Mutating a nanobody against a helix-turn-helix regulator

The surface this nanobody covers is made of helices and adjoining loops, where arginines surround leucines, a proline and exposed backbone groups. It belongs to the HTH-type transcriptional regulator (competence development regulator) of Candidatus Hakubella thermalkaliphila, and the sequence may represent just one domain. Every structure and binding outcome here comes from prediction, and none from measurement.

Target: MPPGFGQYLRGLRQRRNLSQRQLGRLAGVSAAYISEVERGVRGVPSPKILEKLARPLRVEYNELMRQAGYLKIEQELPTFAPKVAERYIDVTDIPEGTIKAIEQIVEEIRKERRARQEKRDLQEE

Starting nanobody: QVQLVESGGALVQPGGSLRLSCAASGFTSPIDYMHWYRQAPGKEREWVAGMVASDGYTNYEDSVKGRFTISRDDARNTVYLQMNSLKPEDTAVYYCNVISNGEYWGQGTQVTVSS

The two are predicted to dock like this:
């Protein structure tokens, strides 16, 4: 399940330790607009808005354009060399109970990271 | 320990100039973003100017554009705010804000513009 542009934008902003208001101030857009895009309530930003976001987020403009769906991907035609972003651990020699424990630990870590970012976003009101 | 110390606040007449400094120390991670905020008595804190450290990109609140300039001295980890053509409505406590591995605030420096 690939994330939508709103989730991509939120992740990038959070990695920069910027609140929605701080990103908005640097980019010259409102924090409300950023919040609406991140929550999926509003469609993807226009190319003009993406240009304003690029430098504050320290990301190439064309990368934002690709993530938003405005640029054709050179990989429109299938290739035989898949672009693998996934990582795997071979667990064939690990008991099922241990696998489940590891899965729970990973899920708790993910929950904690999401909660921490939510608290930072709310501090901006 | 991280420390941000503002200085340079003063009483000036309308039309005057001031340069505020924010000396940063104790950071173990790179400084990524620098901002100036201000708060007048009885008002909410407002953003004034910001800078992206890596490439020097800046932006400003509309009311200060053309009059204020944010800058930095990389060698000294110091952020400046040059304020020209000062007006009575610029009277406020000015705060330095830095984003690194977290968000940090200085104690503030008072700017008063009055005849």
């Amino acid at each position: 399940m690939p994330p939508g542009f709103g989730q991509y934008l939120r992740g990038l902003r959070q990695r920069r330790n910027l609140s929605q208001r701080q990103l908005g101030r640097l980019a010259g857009v409102s924090a409300a607009y950023i919040s609406e895009v991140e929550r999926g309530v509003r469609g993807v930003p226009s190319p003009k808005i993406l240009e304003k976001l690029a430098r504050p987020l320290r990301v190439e403009y064309n990368e934002l354009m690709r993530q938003a769906g405005y640029l054709k991907i050179e990989q429109e035609l299938p290739t035989f060399a898949p672009k693998v972003a996934e990582r795997y651990i071979d667990v064939t020699d690990i008991p099922e109970g241990t696998i489940k424990a590891i899965e729970q630990i990973v899920e708790e870590i993910r929950k904690e990271r999401r909660a921490r970012q939510e608290k930072r976003d709310l501090q901006e009101e | 320990q991280v420390q941000l110390v503002e200085s340079g606040g003063a009483l000036v007449q309308p039309g005057g100039s001031l340069r505020l400094s924010c000396a940063a120390s104790g950071f173990t991670s790179p400084i990524d973003y620098m901002h100036w905020y201000r708060q007048a008595p009885g008002k909410e804190r407002e953003w004034v100017a910001g800078m992206v450290a890596s490439d020097g990109y800046t932006n400003y609140e509309d009311s200060v554009k053309g009059r204020f300039t944010i800058s930095r001295d990389d060698a000294r980890n110091t952020v400046y705010l040059q304020m020209n053509s000062l007006k009575p409505e610029d009277t406020a406590v000015y705060y330095c804000n830095v984003i690194s591995n977290g968000e940090y605030w200085g104690q503030g420096t008072q700017v008063t513009v009055s005849s």

Numbering runs sequentially along each chain, without an antibody scheme. All mutations are in the binder, and each variant is built on and compared with the incumbent, the best design so far.

The first variant is p.Tyr33Asn/p.Asp55Asn/p.Ile99Met. In CDR1, Tyr33 lies against the target's Arg16, Leu18, Leu26 and Pro56 and hydrogen-bonds to Arg58 and the Pro56 backbone. Asp55 in CDR2 forms a salt bridge with target Arg55, and Ile99 in CDR3 touches target Asn17. The variant comes out ahead in the prediction and becomes the incumbent. Asn33 hydrogen-bonds to the target backbone at Arg16 and Asn17 and touches Leu18, Asn55 bonds to the Arg55 backbone, and Met99 reaches both Asn17 and Gln22. The binder's Asp32 moves from target Arg58 to Asn17, Val52 loses Arg58, and His35 gains Gln22. Small amides may suit the exposed backbone, but no single mutation can take the credit.

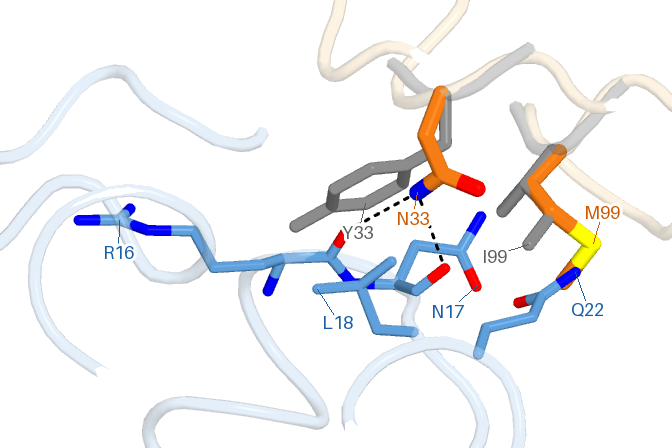
p.Tyr33Asn and p.Ile99Met near target Arg16, Asn17, Leu18 and Gln22, with the old binder laid onto the new pose, old side chains gray, new ones orange and target residues blue. The close-ups each come from a single predicted structure, whose polar contacts are dashed; the text goes by what most predictions agree on, which may be fewer bonds.

Next, p.Gly50Leu adds a side chain at a CDR2 position that only grazes target Leu26. Computed binding goes down sharply, and the complex cannot be placed reliably. There is probably too little room for leucine.

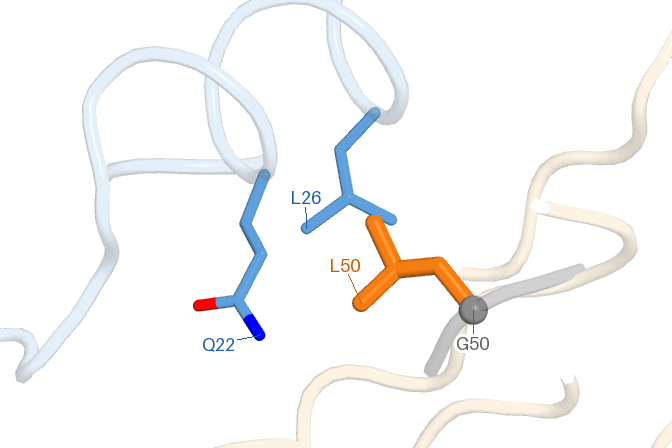
p.Gly50Leu on the earlier pose, beside target Gln22 and Leu26.

In p.Asp32Ser/p.Asn59Gln/p.Ser100Arg, Asp32 and the backbone of Ser100 start out hydrogen-bonded to target Asn17. Asn59 in CDR2 rests on target Leu26 and bonds to the backbone of Arg25 and Leu26. The combination is computed to be strongly unfavorable, with no dependable pose. Glutamine may overreach those backbone groups, though the mutations cannot be separated.

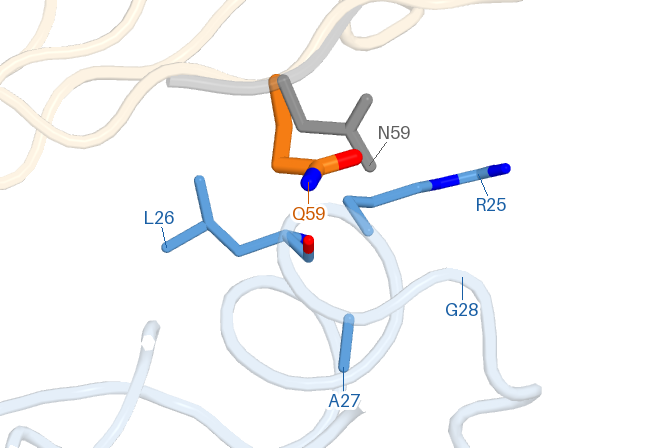
p.Asn59Gln on the earlier pose, by target Arg25 through Gly28.

The variant p.Pro30Phe/p.Asn55Asp/p.Tyr57Gly changes a CDR1 proline with no persistent contact, the asparagine bonded to the target's Arg55 backbone, and a CDR2 tyrosine. That tyrosine covers target Leu26, Arg55 and Pro56 and bonds to the Leu26 backbone. The variant underperforms badly in silico and its placement is uncertain. Losing the ring is a plausible cause, although it is not isolated here.

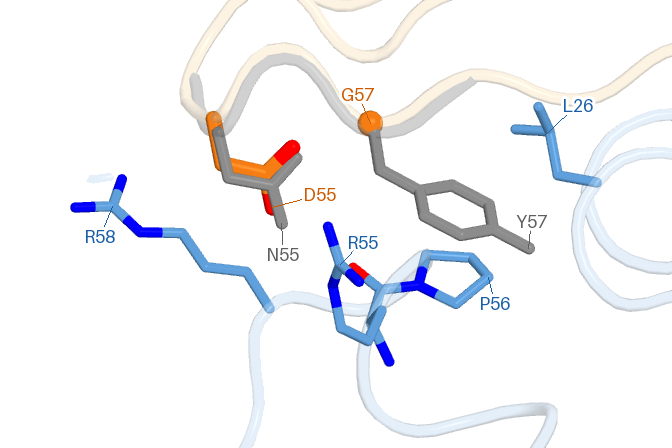
p.Asn55Asp and p.Tyr57Gly on the earlier pose, near target Leu26, Arg55, Pro56 and Arg58.

On its own, p.Asn59Met removes the amide bonded to the target backbone at Arg25 and Leu26. It is predicted to destabilize the complex greatly, and no trustworthy pose emerges. Methionine cannot donate those hydrogen bonds, and its greasier surface apparently does not compensate.

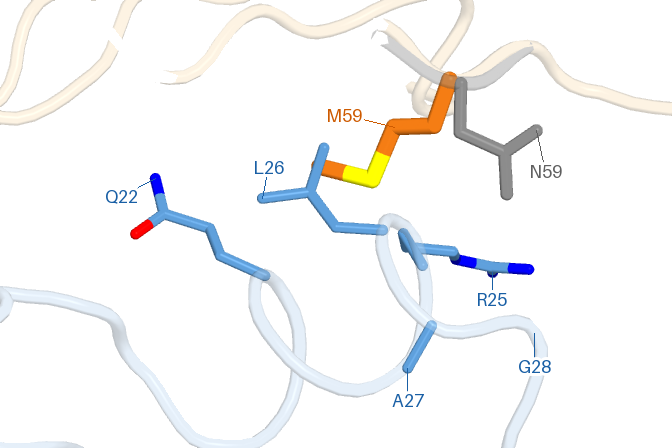
p.Asn59Met on the earlier pose, near target Gln22, Arg25 and Leu26.

With p.Asn33Phe, a ring replaces the amide that meets the target backbone at Arg16 and Asn17. This comes out far behind in the prediction, without a settled binding mode. The starting design accommodates tyrosine here, so lost hydrogen bonding is a likelier explanation than size alone.

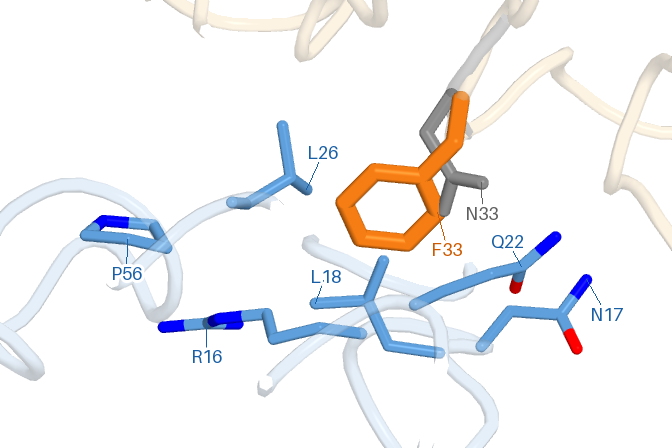
p.Asn33Phe on the earlier pose, near target Arg16, Asn17, Leu18 and Leu26.

The mutation p.His35Arg alters a CDR1 residue lying against target Gln22 and Leu26. Computed binding drops steeply and the pose becomes unreliable. A long, charged side chain probably fits poorly against the leucine.

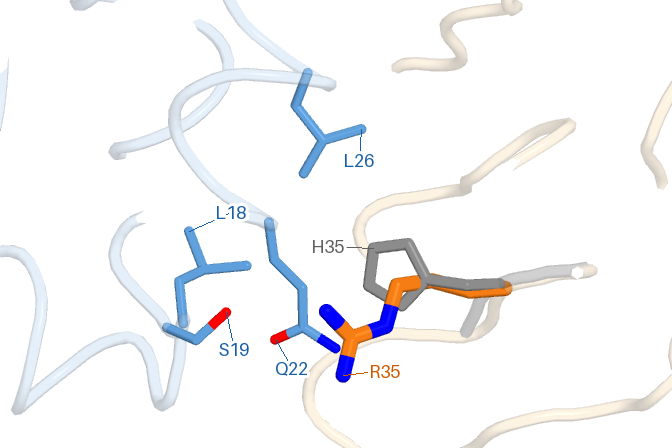
p.His35Arg on the earlier pose, near target Leu18, Gln22 and Leu26.

At the start of CDR1, p.Pro30Thr replaces a residue with no lasting target contact. It underperforms by a wide margin in silico. Threonine makes no lasting contact either, so contacts do not explain the result; proline may help shape the loop.

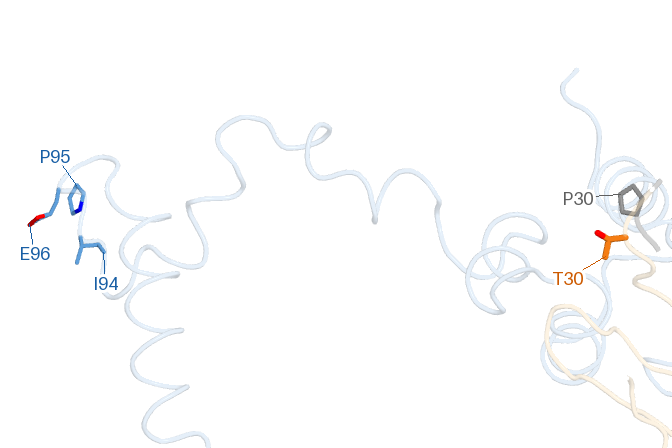
p.Pro30Thr, shown with target Ile94, Pro95 and Glu96.

Then p.Asn55Trp exchanges the amide bonded to the target's Arg55 backbone for an indole. The exchange is computed to be highly unfavorable, and the model is unsure where the binder sits. Tryptophan may be too bulky for a position that accommodates aspartate and asparagine.

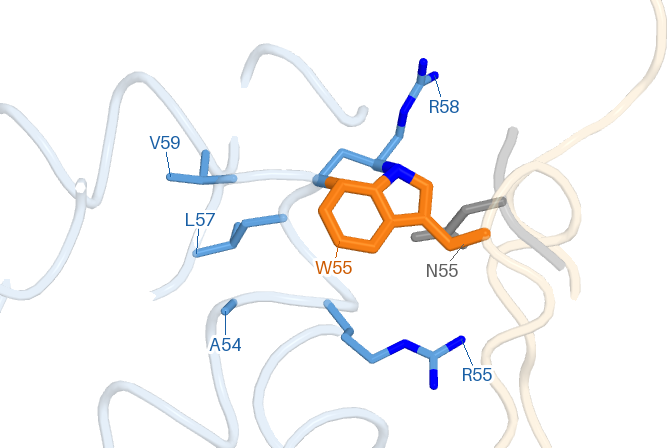
p.Asn55Trp, shown with target Ala54, Arg55, Leu57 and Arg58.

The same substitution further along CDR2, p.Asn59Trp, replaces the partner of the target's Arg25 and Leu26 backbone. It falls far behind in the prediction, with no credible pose. Like methionine, tryptophan probably cannot reproduce the short amide's bonding geometry.

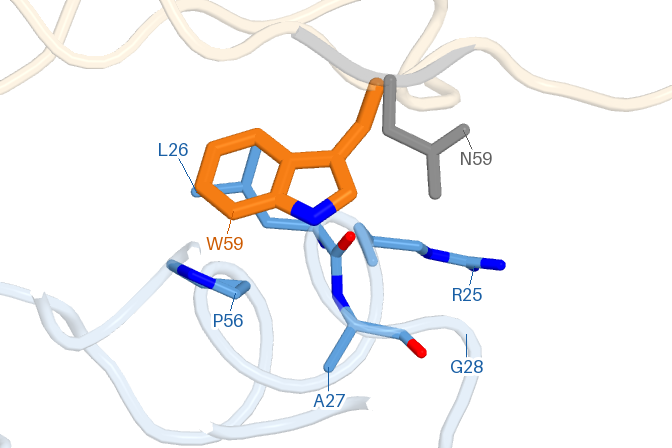
p.Asn59Trp on the earlier pose, near target Arg25, Leu26 and Pro56.

In p.Ser54Gly, CDR2 gives up a side chain that touches target Arg58. Computed binding goes up, and this variant becomes the incumbent. Gly54 has no persistent contact, but the binder's Val52 regains target Arg58, Asp32 meets Arg16, and framework Tyr37 hydrogen-bonds to Gln22. Glycine's backbone freedom may let the loop turn more easily and its neighbors settle.

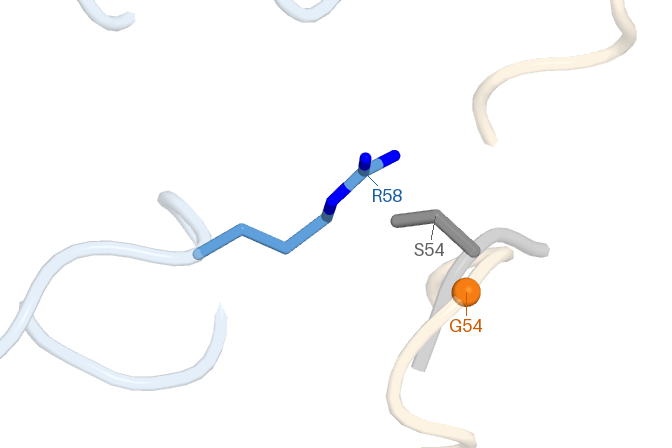
p.Ser54Gly beside target Arg58.

The variant p.Asn33Gly/p.Asn55Tyr/p.Asn59Arg replaces the asparagines that bond to the target backbone at Arg16 and Asn17, at Arg55, and at Arg25 and Leu26, respectively. It is predicted to destabilize the complex severely, and no pose can be trusted. Losing these anchors together is the likely cause, with individual shares unknown.

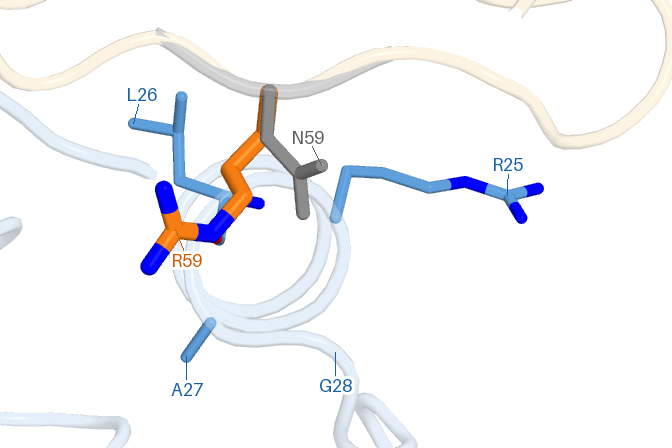
p.Asn59Arg on the earlier pose, by target Arg25 through Gly28.

In CDR3, p.Met99His changes the residue resting on target Asn17 and Gln22. It is computed to be very unfavorable. His99 keeps both contacts and adds hydrogen bonds to Gln22 and the Asn17 backbone. The binder's Asp32 gains a salt bridge with target Arg16 but stops packing against Asn17, and framework Glu61 loses its salt bridge with Arg25. The stiffer, polar ring may shift the interface, though the contacts scarcely explain so large a loss.

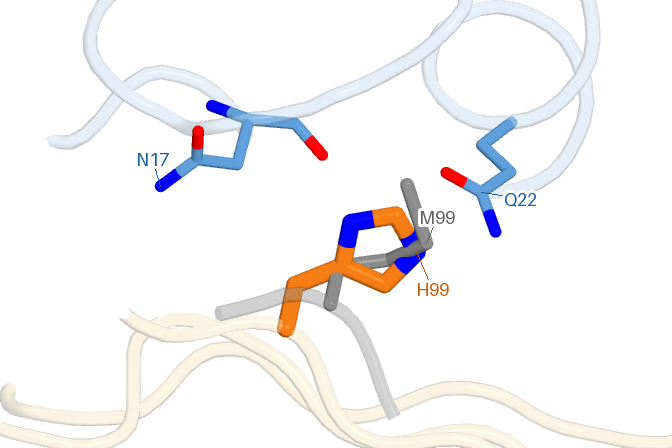
p.Met99His beside target Asn17 and Gln22.

With p.Asn33Tyr/p.His35Arg/p.Asn55Asp, the asparagines bonded to the target backbone at Arg16, Asn17 and Arg55 revert to the starting residues, and the histidine against Gln22 and Leu26 becomes arginine. The variant underperforms heavily in silico and lacks a reliable pose. Arg35 could be enough to account for this, given its earlier result alone.

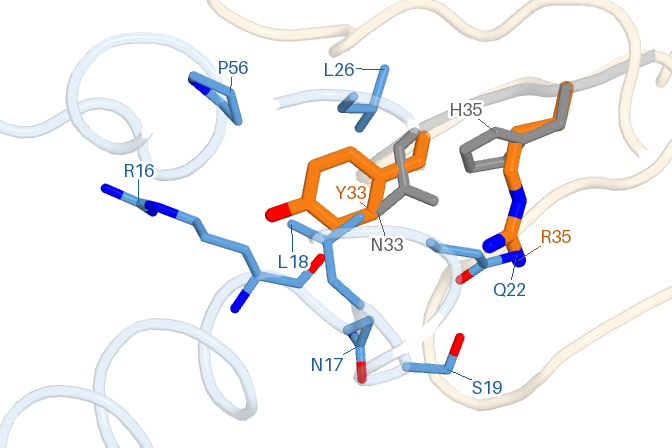
p.Asn33Tyr and p.His35Arg on the earlier pose, near target Arg16, Asn17, Gln22 and Leu26.

Taken singly, p.Tyr57Gly removes the ring over target Leu26, Arg55 and Pro56, along with its bond to the Leu26 backbone. Computed binding falls a long way and the placement is doubtful. Tyrosine appears to matter in its own right, probably by supplying both nonpolar cover and a hydroxyl.

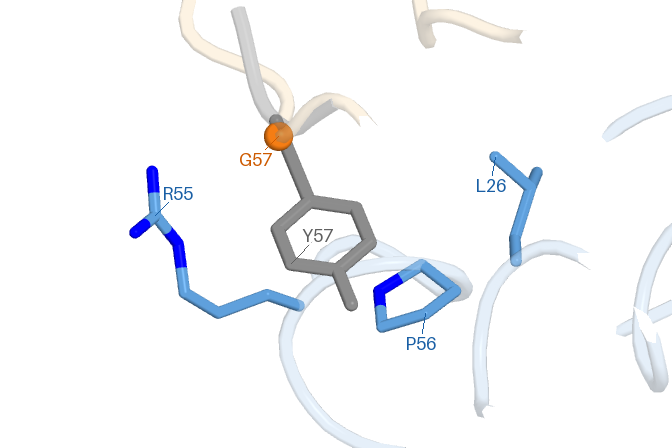
p.Tyr57Gly on the earlier pose, near target Leu26, Arg55 and Pro56.

The mutation p.Val52Asp puts a charge where CDR2 touches target Pro56 and Arg58. It comes out behind in the prediction. Asp52 forms a salt bridge with target Arg58, and the Asp32 backbone also bonds to that arginine, but the Pro56 contact and the bond from Tyr37 to target Gln22 disappear. An exposed ion pair may not repay the lost nonpolar packing.

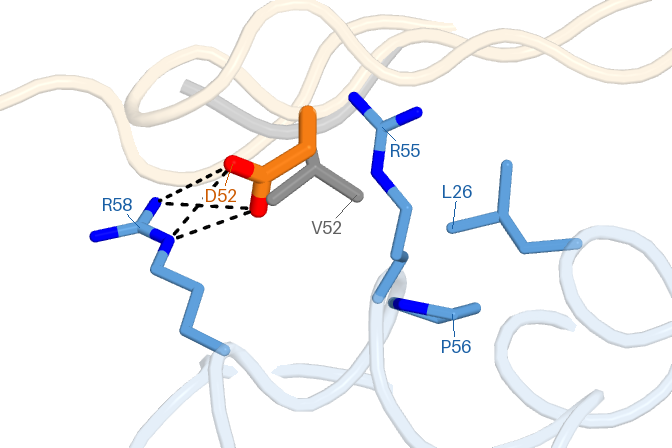
p.Val52Asp near target Leu26, Arg55, Pro56 and Arg58.

In p.Asn33His/p.Met51Val/p.Ser100Val, Asn33 starts out bonded to the target's Arg16 and Asn17 backbone, while Met51 in CDR2 skims Leu26 and Ser100 skims Asn17. The set is predicted to destabilize the complex markedly. His33 preserves the backbone bonds and both valines remain marginal. The binder's Asp32 trades target Asn17 for salt bridges with Arg16 and Arg58, and Tyr37 loses Gln22. This rearrangement may be the cost, but its source is unresolved.

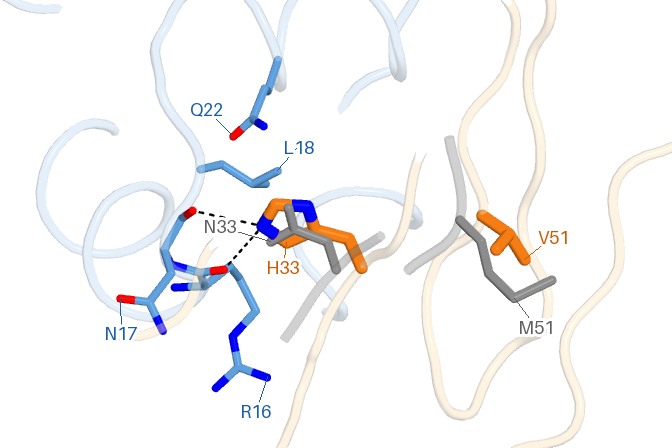
p.Asn33His and p.Met51Val, shown with target Arg16, Asn17, Leu18 and Gln22.

With p.Gly50Lys, the glycine just within reach of target Leu26 acquires a long, charged side chain. The result is computed to be far less favorable, with no convincing pose. Together with leucine's result, this suggests a shortage of space regardless of polarity.

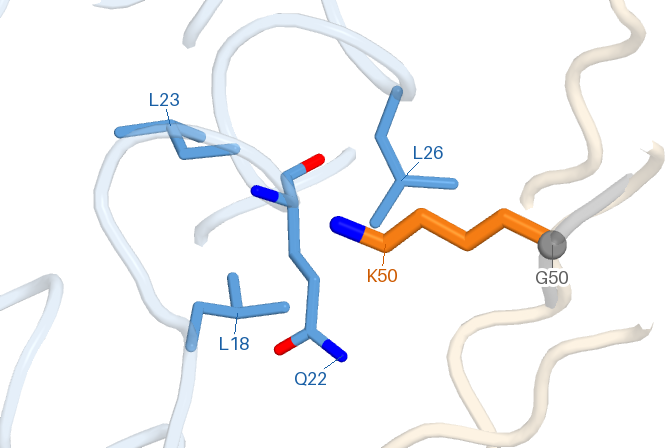
p.Gly50Lys on the earlier pose, near target Leu18, Gln22, Leu23 and Leu26.

The variant p.Asp32Arg/p.Met51Arg/p.Glu103Val replaces Asp32, which touches target Arg16 and bonds to Asn17, along with Met51 and CDR3's Glu103, which brush Leu26 and Gln22 respectively. Computed binding goes down drastically and the binding mode is uncertain. Every change makes the binder more positive, so repulsion from the target's arginines is plausible, though no mutation is isolated.

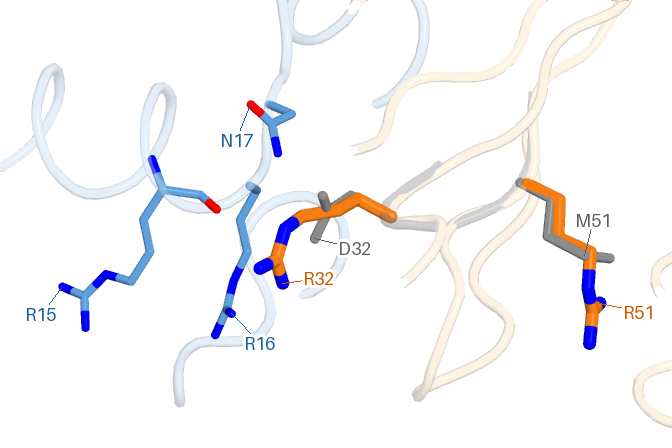
p.Asp32Arg and p.Met51Arg on the earlier pose, near target Arg15, Arg16 and Asn17.

The best design overall is p.Tyr33Asn/p.Ser54Gly/p.Asp55Asn/p.Ile99Met, which comes out far ahead of the start in the prediction and has a confidently modelled interface.

Final nanobody: QVQLVESGGALVQPGGSLRLSCAASGFTSPIDNMHWYRQAPGKEREWVAGMVAGNGYTNYEDSVKGRFTISRDDARNTVYLQMNSLKPEDTAVYYCNVMSNGEYWGQGTQVTVSS

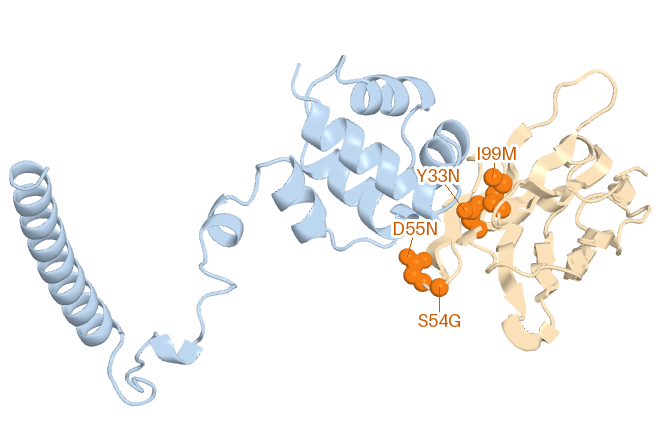
The whole final complex, with the target pale blue, the binder pale orange and side chains that differ from the start as orange spheres.

The predictions favor short amides facing this target's exposed backbone: binder Asn33 at target Arg16 and Asn17, Asn59 at Arg25 and Leu26, and Asn55 at Arg55. They also favor cover for the target's Leu26 and Pro56, supplied by the binder's Tyr57 ring, compact His35 and nonpolar Val52. Flexible Met99 spans target Asn17 and Gln22, with Asp32 bonding to the former and Tyr37 and Asn97 to the latter, while framework Trp47 and Glu61 hold Arg25. Glycine is preferred at binder positions 50 and 54, and proline at 30, despite little direct contact.

In these models, the changes to avoid are filling position 50, putting bulky or greasy residues in place of the asparagines, removing Tyr57 and introducing arginine at the interface. Even on this arginine-rich surface, a new salt bridge does not ensure better predicted binding when existing packing and hydrogen bonds are lost with it.